The target is a post-transcriptional regulator from Enterococcus.

Target sequence: MKWWEKWYFGKSLRQKLSEFHGAGYEHVTIAELWEYCQWLWSKKKVQKKSEQRQLLQQVTPYDFFDYQQIQIRTHQESLQEMEDFSDLF

Starting antibody Fv, each chain numbered sequentially: VH: EVQLVESGGGLVQPGGSLRLSCAASGFTFSDSFMNWVRQAPGKGLEWVGEIEIKAYDYTTHYAESVKGRFTISRDDSKNSLYLQMNSLKTEDTAVYYCARPQPPLGDDLTEEERMSPWGQGTTVTVSS VL: DIVMTQTPLSLSVTPGQPASISCKSSQSLQVSEDITLLNWVLQKPGQSPQRLIYEVSNRDSGVPDRFSGSGSGTDFTLKISRVEAEDVGVYYCMQLKDPITFGQGTKLEIK

Predicted structure:
């Protein structure tokens, strides 16, 4: 995060992280949440920072966890694709 | 009332050390990034450095002119900000302010969170 | 570092007349479609600095409406529609995008 991003999003990120920890997701970090937020904003094609902050405020642990599972599966599929490709050479 | 009060300024010889303090009140100090800004006699404002909050591991940032000589620290239990100045040079002669420069504001900030307080300053004179 | 250049560096104004201060940055201060990280700070004689304007055009609480800020990208202006004696001091533009830097200051005096 750039330092001005810490100022602009910082309160919303800390509030959301507290919500996650209170729901039993105590190992979630600001860095992981920030990564998810950047992915979400890109996916929804939201460029205005004020709208990005509004989307962050609507993030749930369920949506975050679903994202984490998709990332794990995509990584496994990429590794398998690399292995299959190596058989051709 | 939101207040920042600096102390610890004085006369020191080149190569000497000095520690400045800033006492904060009337706002949630532990949630605030804090800055030191200085002003040499008859000159403009110069940013010295910044310290972040606990959530970001108290990360510090410094102007190139002071890097390696100055150390910013904080004690959130005492609502206090510090500037340790070592290897002082005559060019470090200035009034030193502690401040909370306010970054971009959103609708979810309280009036206190939107304020941009500056202290009254403390004078450091580096002279032989 | 982002260089902030103010013009003029000194301004002498008859009371009741307008004043205008220009500030130019070496890089765009716009970080998004809706955020530009430029503030204006006033230091009155014998006092510490105080913020007047944040995010280009937003007046702080207690700042008279005769002060207005405008601009975008790299070019910014602070205007005082009718200068009063209490407006004397040094005005700084200030960027918050990358290590904070200030303009050189513009000293406003009453003629």
């Amino acid at each position: 995060m750039k330092w001005w991003e810490k100022w602009y999003f910082g309160k919303s990120l800390r509030q959301k992280l507290s919500e996650f920890h209170g729901a039993g997701y105590e190992h979630v970090t600001i860095a992981e949440l920030w990564e998810y937020c950047q992915w979400l904003w890109s996916k929804k094609k939201v460029q205005k920072k004020s709208e990005q902050r509004q989307l962050l405020q609507q993030v749930t642990p369920y949506d975050f966890f679903d994202y984490q599972q998709i990332q794990i599966r995509t990584h496994q599929e990429s590794l398998q694709e690399m292995e299959d490709f190596s058989d051709l050479f | 009332e939101v207040q920042l009060v600096e102390s610890g300024g004085g006369l020191v010889q080149p190569g000497g050390s000095l520690r400045l303090s800033c006492a904060a009140s009337g706002f949630t100090f532990s949630d605030s990034f804090m800055n030191w800004v200085r002003q040499a006699p008859g000159k403009g404002l110069e940013w010295v450095g910044e310290i972040e909050i606990k959530a970001y591991d108290y990360t510090t940032h410094y102007a190139e002119s002071v890097k390696g000589r100055f150390t910013i620290s904080r004690d959130d239990s005492k609502n206090s900000l510090y500037l340790q100045m070592n290897s002082l040079k005559t060019e470090d002669t200035a009034v030193y302010y502690c401040a909370r420069p306010q970054p971009p504001l959103g609708d979810d900030l309280t009036e206190e969170e939107r304020m941009s307080p500056w202290g009254q300053g403390t004078t450091v004179t580096v002279s032989s | 570092d982002i260089v902030m250049t103010q013009t003029p560096l000194s301004l002498s104004v008859t009371p009741g007349q307008p004043a205008s201060i220009s500030c130019k940055s070496s890089q765009s201060l716009q970080v998004s479609e809706d955020i530009t990280l430029l503030n204006w700070v006033l230091q009155k004689p014998g006092q510490s600095p105080q913020r007047l304007i944040y995010e280009v055009s937003n007046r702080d609480s207690g700042v008279p409406d005769r002060f207005s800020g405008s601009g975008s990208g790299t070019d910014f202006t602070l205007k005082i529609s009718r200068v009063e004696a209490e407006d004397v001091g040094v005005y700084y533009c200030m960027q918050l995008k990358d290590p904070i830097t200030f303009g050189q200051g513009t000293k406003l005096e009453i003629k």

Nothing here is measured; all structures and outcomes are computed predictions.

## Trial 1: heavy-chain 56

Q: What's the predicted effect of heavy-chain Y56F on binding?

A: Positive. In CDR-H2, Phe56 keeps tyrosine's contacts with target Met1, Lys6 and Ile30 and adds Gly10, while heavy-chain His61 reaches target Trp3. This largely nonpolar patch may prefer a ring without a hydroxyl. Y56F is carried forward.

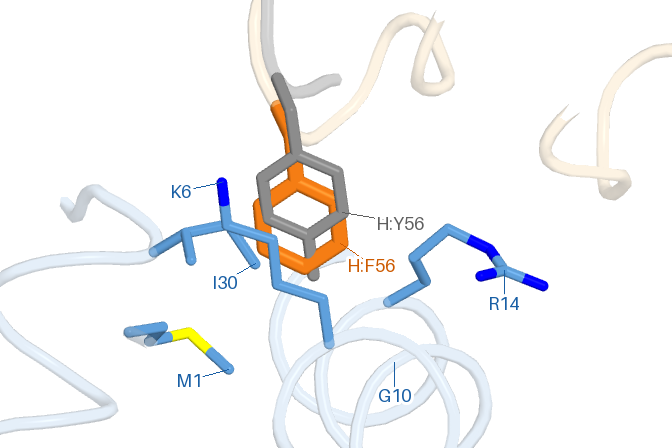
Heavy-chain Y56F, with the old side chain gray, the new one orange, and target Met1, Lys6, Gly10, Arg14 and Ile30 blue. Only one of the repeated predictions is pictured each time, with dashes for its possible hydrogen bonds; only those that persist from model to model count as bonds in the text.

## Trial 2: heavy-chain 107

Q: How does heavy-chain D107R alter the modelled interaction?

A: It is diminished. Asp107 in CDR-H3 forms a salt bridge with target Arg53, whereas arginine finds no lasting partner. Reversing the charge probably turns attraction into repulsion. Aspartate stays.

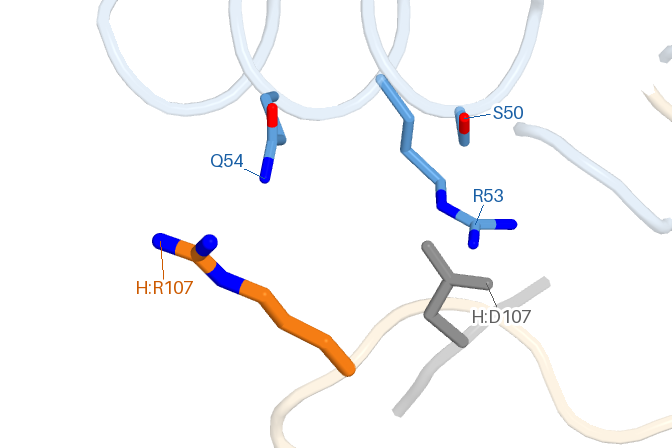
Heavy-chain D107R with target Ser50, Arg53 and Gln54.

## Trial 3: light-chain 35

Q: Should light-chain I35L be considered a gain-of-binding variant?

A: Yes, it is predicted to gain binding. Ile35 in CDR-L1 rests against target Lys49, and leucine touches Tyr8 as well. Neighbouring light-chain Asp34 gains a hydrogen bond to the backbone of target Ser50, though some heavy-chain contacts lapse. Branching farther from the backbone may fit this surface better. I35L joins Y56F.

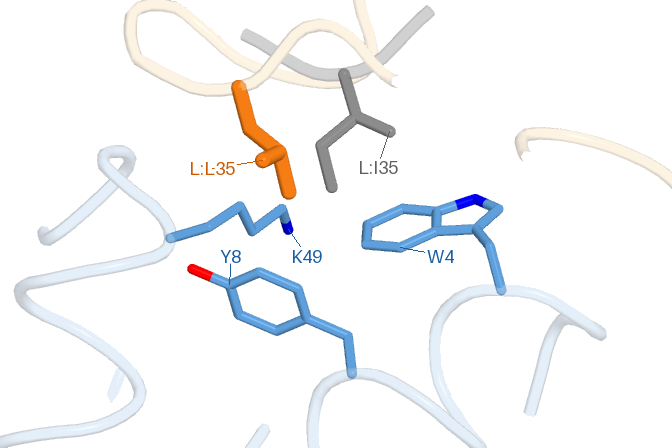
Light-chain I35L with target Trp4, Tyr8 and Lys49.

## Trial 4: heavy-chain 56

Q: What is the expected binding outcome of heavy-chain F56A?

A: Probably diminished binding. Phe56 spans target Met1, Lys6, Gly10 and Ile30, and alanine holds none of them. A methyl group seems too small to cover the patch, so the ring stays.

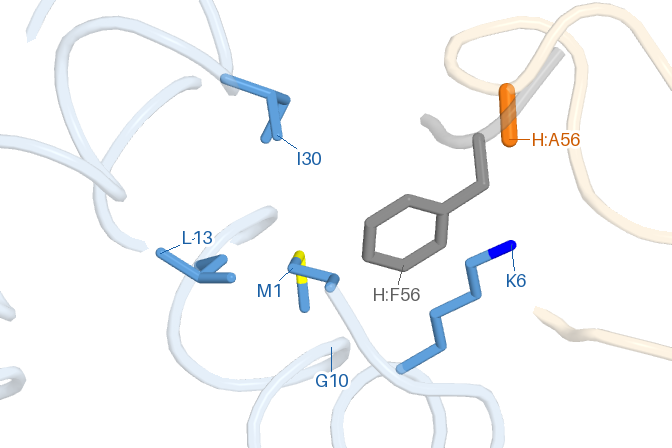
Heavy-chain F56A with target Met1, Lys6, Gly10, Leu13 and Ile30.

## Trial 5: heavy-chain 102

Q: Would you say heavy-chain Q102P pushes predicted affinity up or down?

A: Down. Gln102 in CDR-H3 lies against target Trp7. Proline trades that packing for a backbone hydrogen bond to Trp7, while light-chain Leu96 loses its own. The rigid proline may reshape the loop unfavourably, and it is dropped.

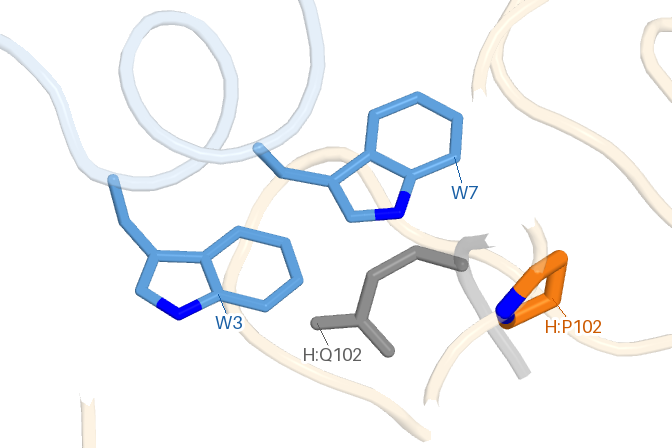
Heavy-chain Q102P with target Trp3 and Trp7.

## Trial 6: heavy-chain 31 and 105

Q: Do you estimate that heavy-chain D31I/L105I improves, impairs or maintains binding?

A: It is predicted to improve it. In CDR-H1, Ile31 still touches target Lys11 and replaces aspartate's salt bridge to Arg14 with packing. In CDR-H3, Ile105 keeps leucine's contacts with target Trp7 and Tyr8 and adds Arg53. Lysine and arginine have hydrocarbon stems that may suit isoleucine, but neither substitution can be credited alone. Both are carried forward.

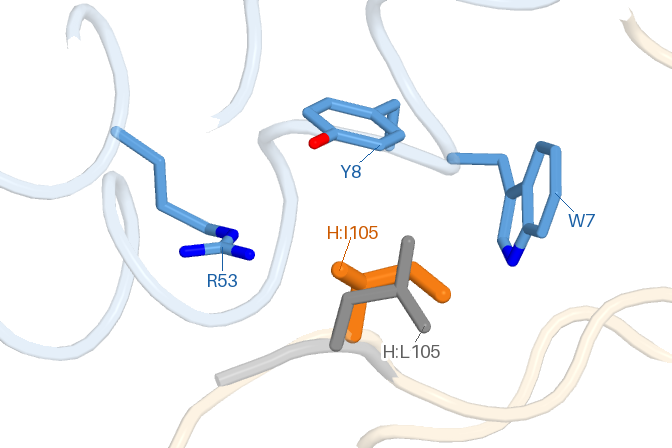
Heavy-chain L105I with target Trp7, Tyr8 and Arg53.

## Trial 7: light-chain 35 and 97

Q: What's the predicted effect of light-chain L35K/K97L on binding?

A: Strongly negative. Leu35 touches target Tyr8 and Lys49, but Lys35 meets Trp7 instead, and the antibody sits differently on the target. Position 97 in CDR-L3 only grazes target Trp3 and Trp4 either way. Repulsion from target Lys49 is plausible, though the two substitutions are not tested separately. Neither is kept.

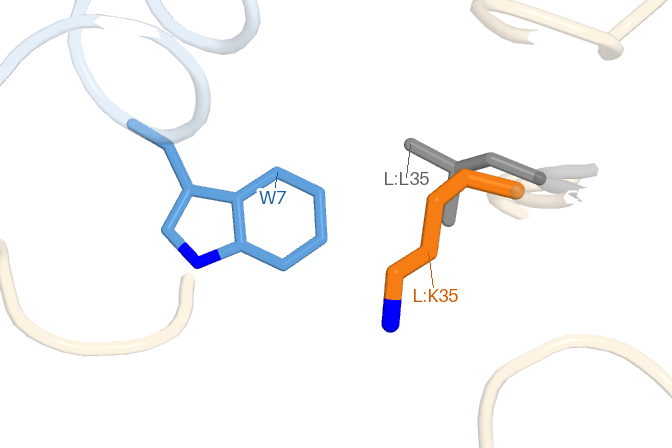
Light-chain L35K with target Trp7, the two designs superimposed.

## Trial 8: heavy-chain 102

Q: How does heavy-chain Q102W alter the modelled interaction?

A: It is greatly diminished. In the best design so far, Gln102 touches target Trp3 and Trp7, and its backbone hydrogen-bonds to Trp7. Tryptophan makes no consistent contact, and heavy-chain Pro103 also loses its bond to Trp7. The indole is probably too bulky here, and glutamine stays.

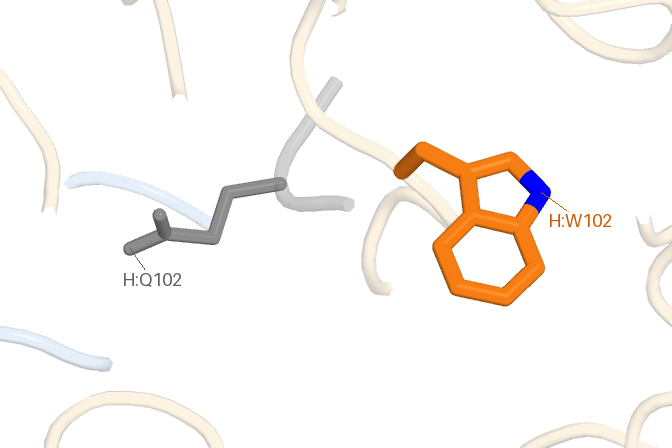
Heavy-chain Q102W, the two designs superimposed.

## Trial 9: light-chain 37

Q: Does light-chain L37H count as a gain-of-binding variant?

A: No, predicted binding falls sharply. Both residues at this CDR-L1 position touch target Trp4 and Trp7, and only the contact between heavy-chain Gln102 and target Trp3 disappears. Contacts hardly explain so large a drop; burying polar histidine between the tryptophans may be costly. Leucine stays.

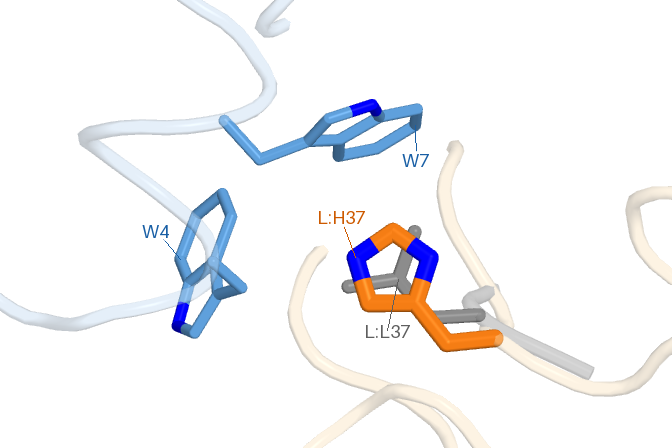
Light-chain L37H with target Trp4 and Trp7.

## Trial 10: heavy-chain 33 and light-chain 99

Q: What binding outcome do you expect from heavy-chain F33E/light-chain P99T?

A: Probably diminished binding, by the prediction. Phe33 in CDR-H1 lies against target Lys6 and Trp7, while glutamate keeps only Trp7. Pro99 in CDR-L3 rests on target Trp3, which threonine merely brushes. Both substitutions remove nonpolar packing, so either could be responsible. The pair is dropped.

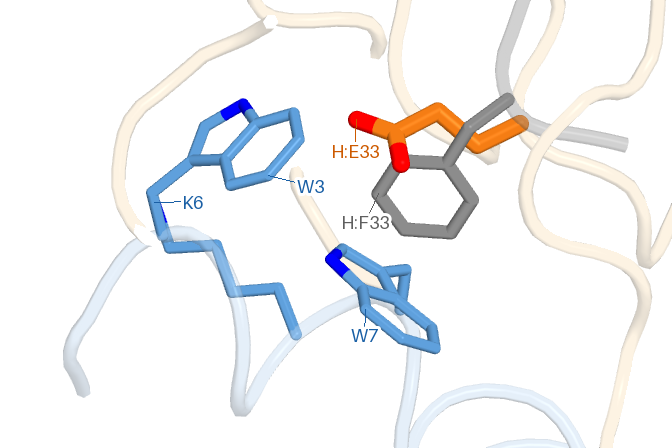
Heavy-chain F33E with target Trp3, Lys6 and Trp7.

## Trial 11: light-chain 100

Q: Does light-chain I100M move predicted affinity up or down?

A: Down. Ile100 in CDR-L3 just skims target Trp3, and methionine loses even that. So faint a contact explains little, though the more flexible side chain may support the loop less well. Isoleucine stays.

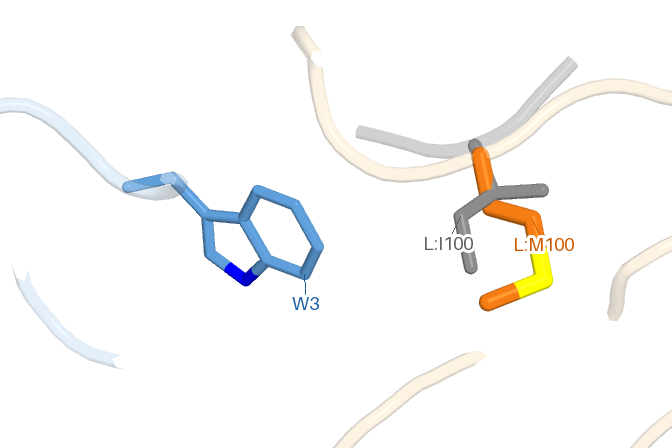
Light-chain I100M with target Trp3.

## Trial 12: light-chain 100

Q: Is light-chain I100V likely to improve, impair or maintain binding?

A: It is predicted to impair it. Valine actually makes firmer contact with target Trp3 than isoleucine does, and light-chain Leu35 picks up target Trp4. The contacts do not explain this result, and valine is not kept.

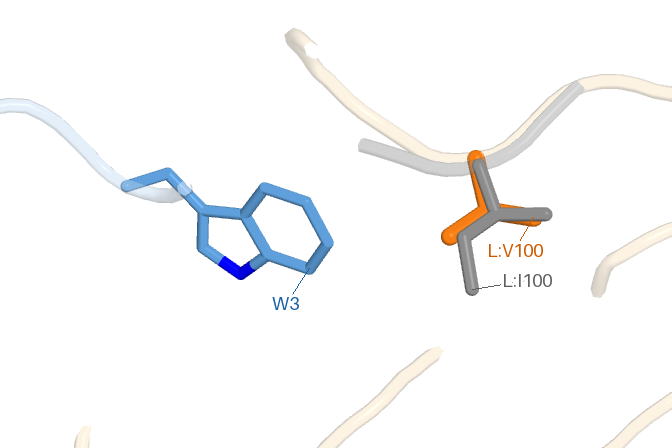
Light-chain I100V with target Trp3.

## Trial 13: light-chain 34

Q: What's the computed effect of light-chain D34E on binding?

A: Negative. Asp34 in CDR-L1 touches target Lys48 and hydrogen-bonds to Lys49 and Ser50. Glutamate keeps these bonds and adds packing, but among other shifts, heavy-chain Gln102 loses its contact with target Trp3 and its bond to Trp7. The extra length may nudge the rest of the interface. Aspartate stays.

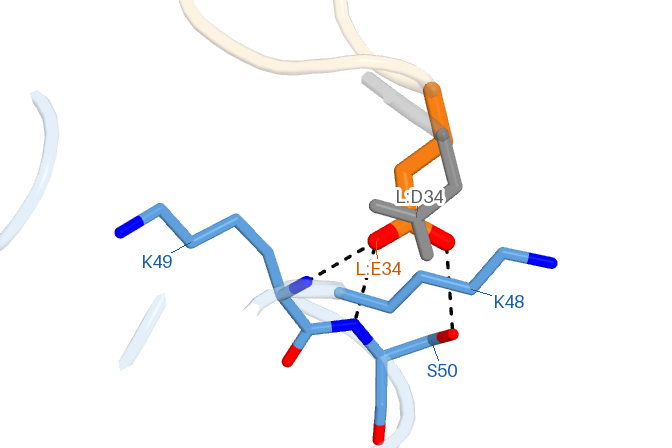
Light-chain D34E with target Lys48, Lys49 and Ser50.

## Trial 14: heavy-chain 52

Q: How does heavy-chain E52R change the predicted interaction?

A: It is severely diminished. Glu52 in CDR-H2 forms a salt bridge with target Lys6. Arginine still touches that lysine but puts two positive charges together, which probably accounts for the drop. Glutamate stays.

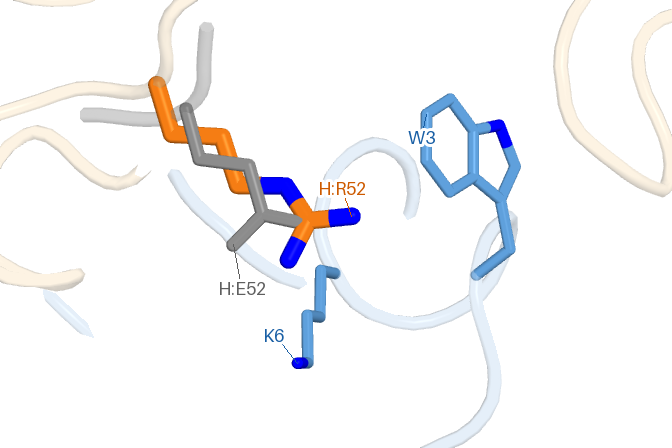
Heavy-chain E52R with target Trp3 and Lys6.

## Trial 15: light-chain 31

Q: Should we call light-chain V31F a gain-of-binding variant?

A: No, the predicted loss is large. Val31 in CDR-L1 touches only target Trp4, while phenylalanine also reaches Trp7, Tyr8 and Lys49. However, hydrogen bonds from light-chain Asp34 to target Lys49 and from heavy-chain Gln102 to target Trp7 vanish. The ring may win its contacts by crowding its neighbours. Valine stays.

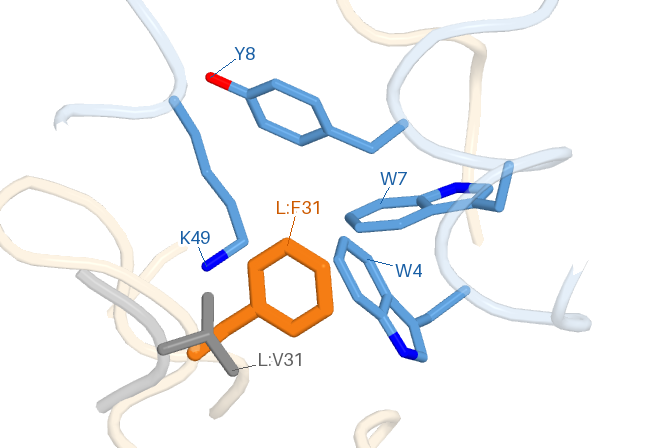
Light-chain V31F with target Trp4, Trp7, Tyr8 and Lys49, the two designs superimposed.

## Trial 16: heavy-chain 103

Q: What is the expected binding outcome of heavy-chain P103S?

A: Probably diminished binding. The backbone of Pro103 hydrogen-bonds to target Trp7, which serine scarcely reaches, and heavy-chain Gln102 loses its matching bond. Proline may hold CDR-H3 in the shape these bonds need, and it is retained.

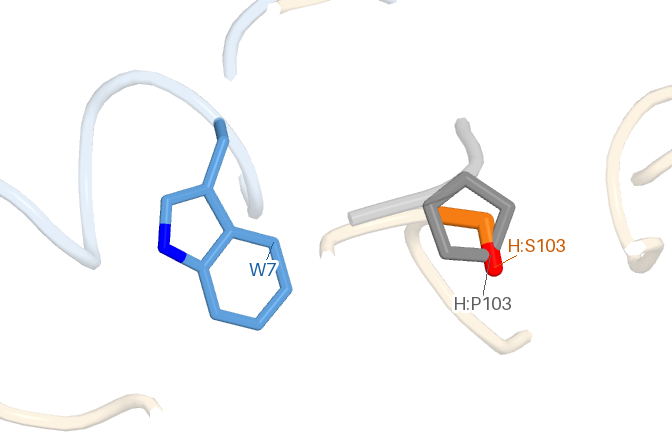
Heavy-chain P103S with target Trp7.

## Trial 17: heavy-chain 56

Q: Would you estimate that heavy-chain F56D improves, impairs or maintains binding?

A: It is predicted to impair it greatly. Aspartate gains a salt bridge with target Arg14 but abandons Met1, Lys6, Gly10 and Ile30. The charge pair apparently cannot replace the ring's packing. Phenylalanine stays.

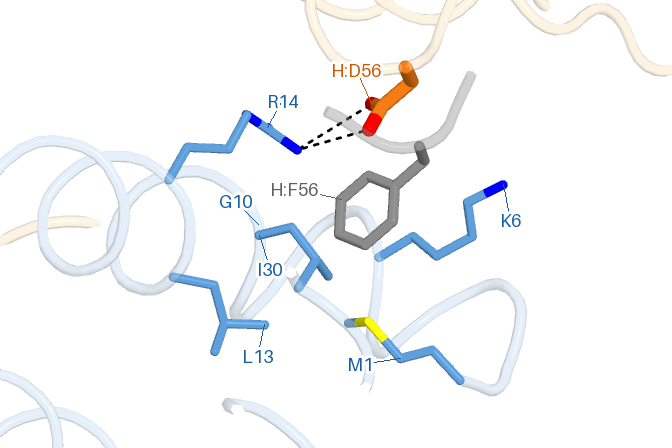
Heavy-chain F56D with target Met1, Lys6, Gly10, Arg14 and Ile30.

## Trial 18: heavy-chain 56 and light-chain 34

Q: Does heavy-chain F56R/light-chain D34E push predicted affinity up or down?

A: Far down. The variant cannot be placed reliably on the target, so its contacts are unknown. D34E alone causes a smaller decline, which suggests that arginine adds to the harm, perhaps by replacing the ring with a positive charge near target Lys6. Neither substitution is kept.

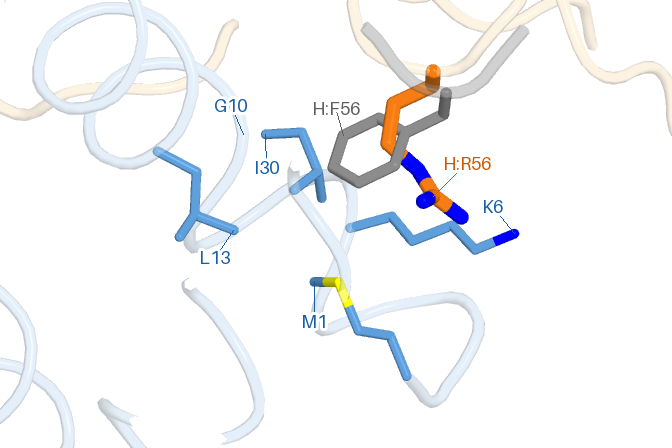
Heavy-chain F56R laid onto the earlier pose, with target Met1, Lys6, Gly10, Leu13 and Ile30.

## What this target wants

The overall best design comes from trial 6 and carries heavy-chain D31I/Y56F/L105I and light-chain I35L. It is predicted to bind far better than the start, with a confidently modelled interface.

Final sequence: VH: EVQLVESGGGLVQPGGSLRLSCAASGFTFSISFMNWVRQAPGKGLEWVGEIEIKAFDYTTHYAESVKGRFTISRDDSKNSLYLQMNSLKTEDTAVYYCARPQPPIGDDLTEEERMSPWGQGTTVTVSS VL: DIVMTQTPLSLSVTPGQPASISCKSSQSLQVSEDLTLLNWVLQKPGQSPQRLIYEVSNRDSGVPDRFSGSGSGTDFTLKISRVEAEDVGVYYCMQLKDPITFGQGTKLEIK

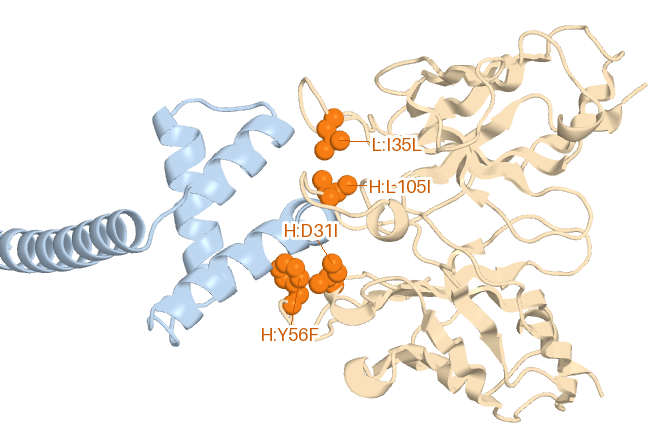
The final complex, target pale blue and binder pale orange, with substituted side chains as orange spheres.

The predictions favour nonpolar cover for the target's helical face around Trp3, Trp4, Trp7 and Tyr8, supplied by heavy-chain Phe33 and Ile105 and light-chain Val31, Leu35, Leu37 and Pro99. They prefer phenylalanine at heavy-chain 56 against target Met1 and Ile30, and heavy-chain Gln102 and Pro103 for backbone hydrogen bonds to target Trp7. Isoleucines at heavy-chain 31 and 105 are favoured as a pair.

Around this core, they favour acidic side chains: heavy-chain Glu52 facing target Lys6, heavy-chain Asp107 facing target Arg53, and the short light-chain Asp34 bonding to target Lys49 and Ser50. They argue against positive charges near the target's lysines and arginines, polar replacements for nonpolar packing, and large rings at heavy-chain 102 or light-chain 31. Even conservative substitutions at light-chain 34 and 100 are disfavoured, including those that add contacts.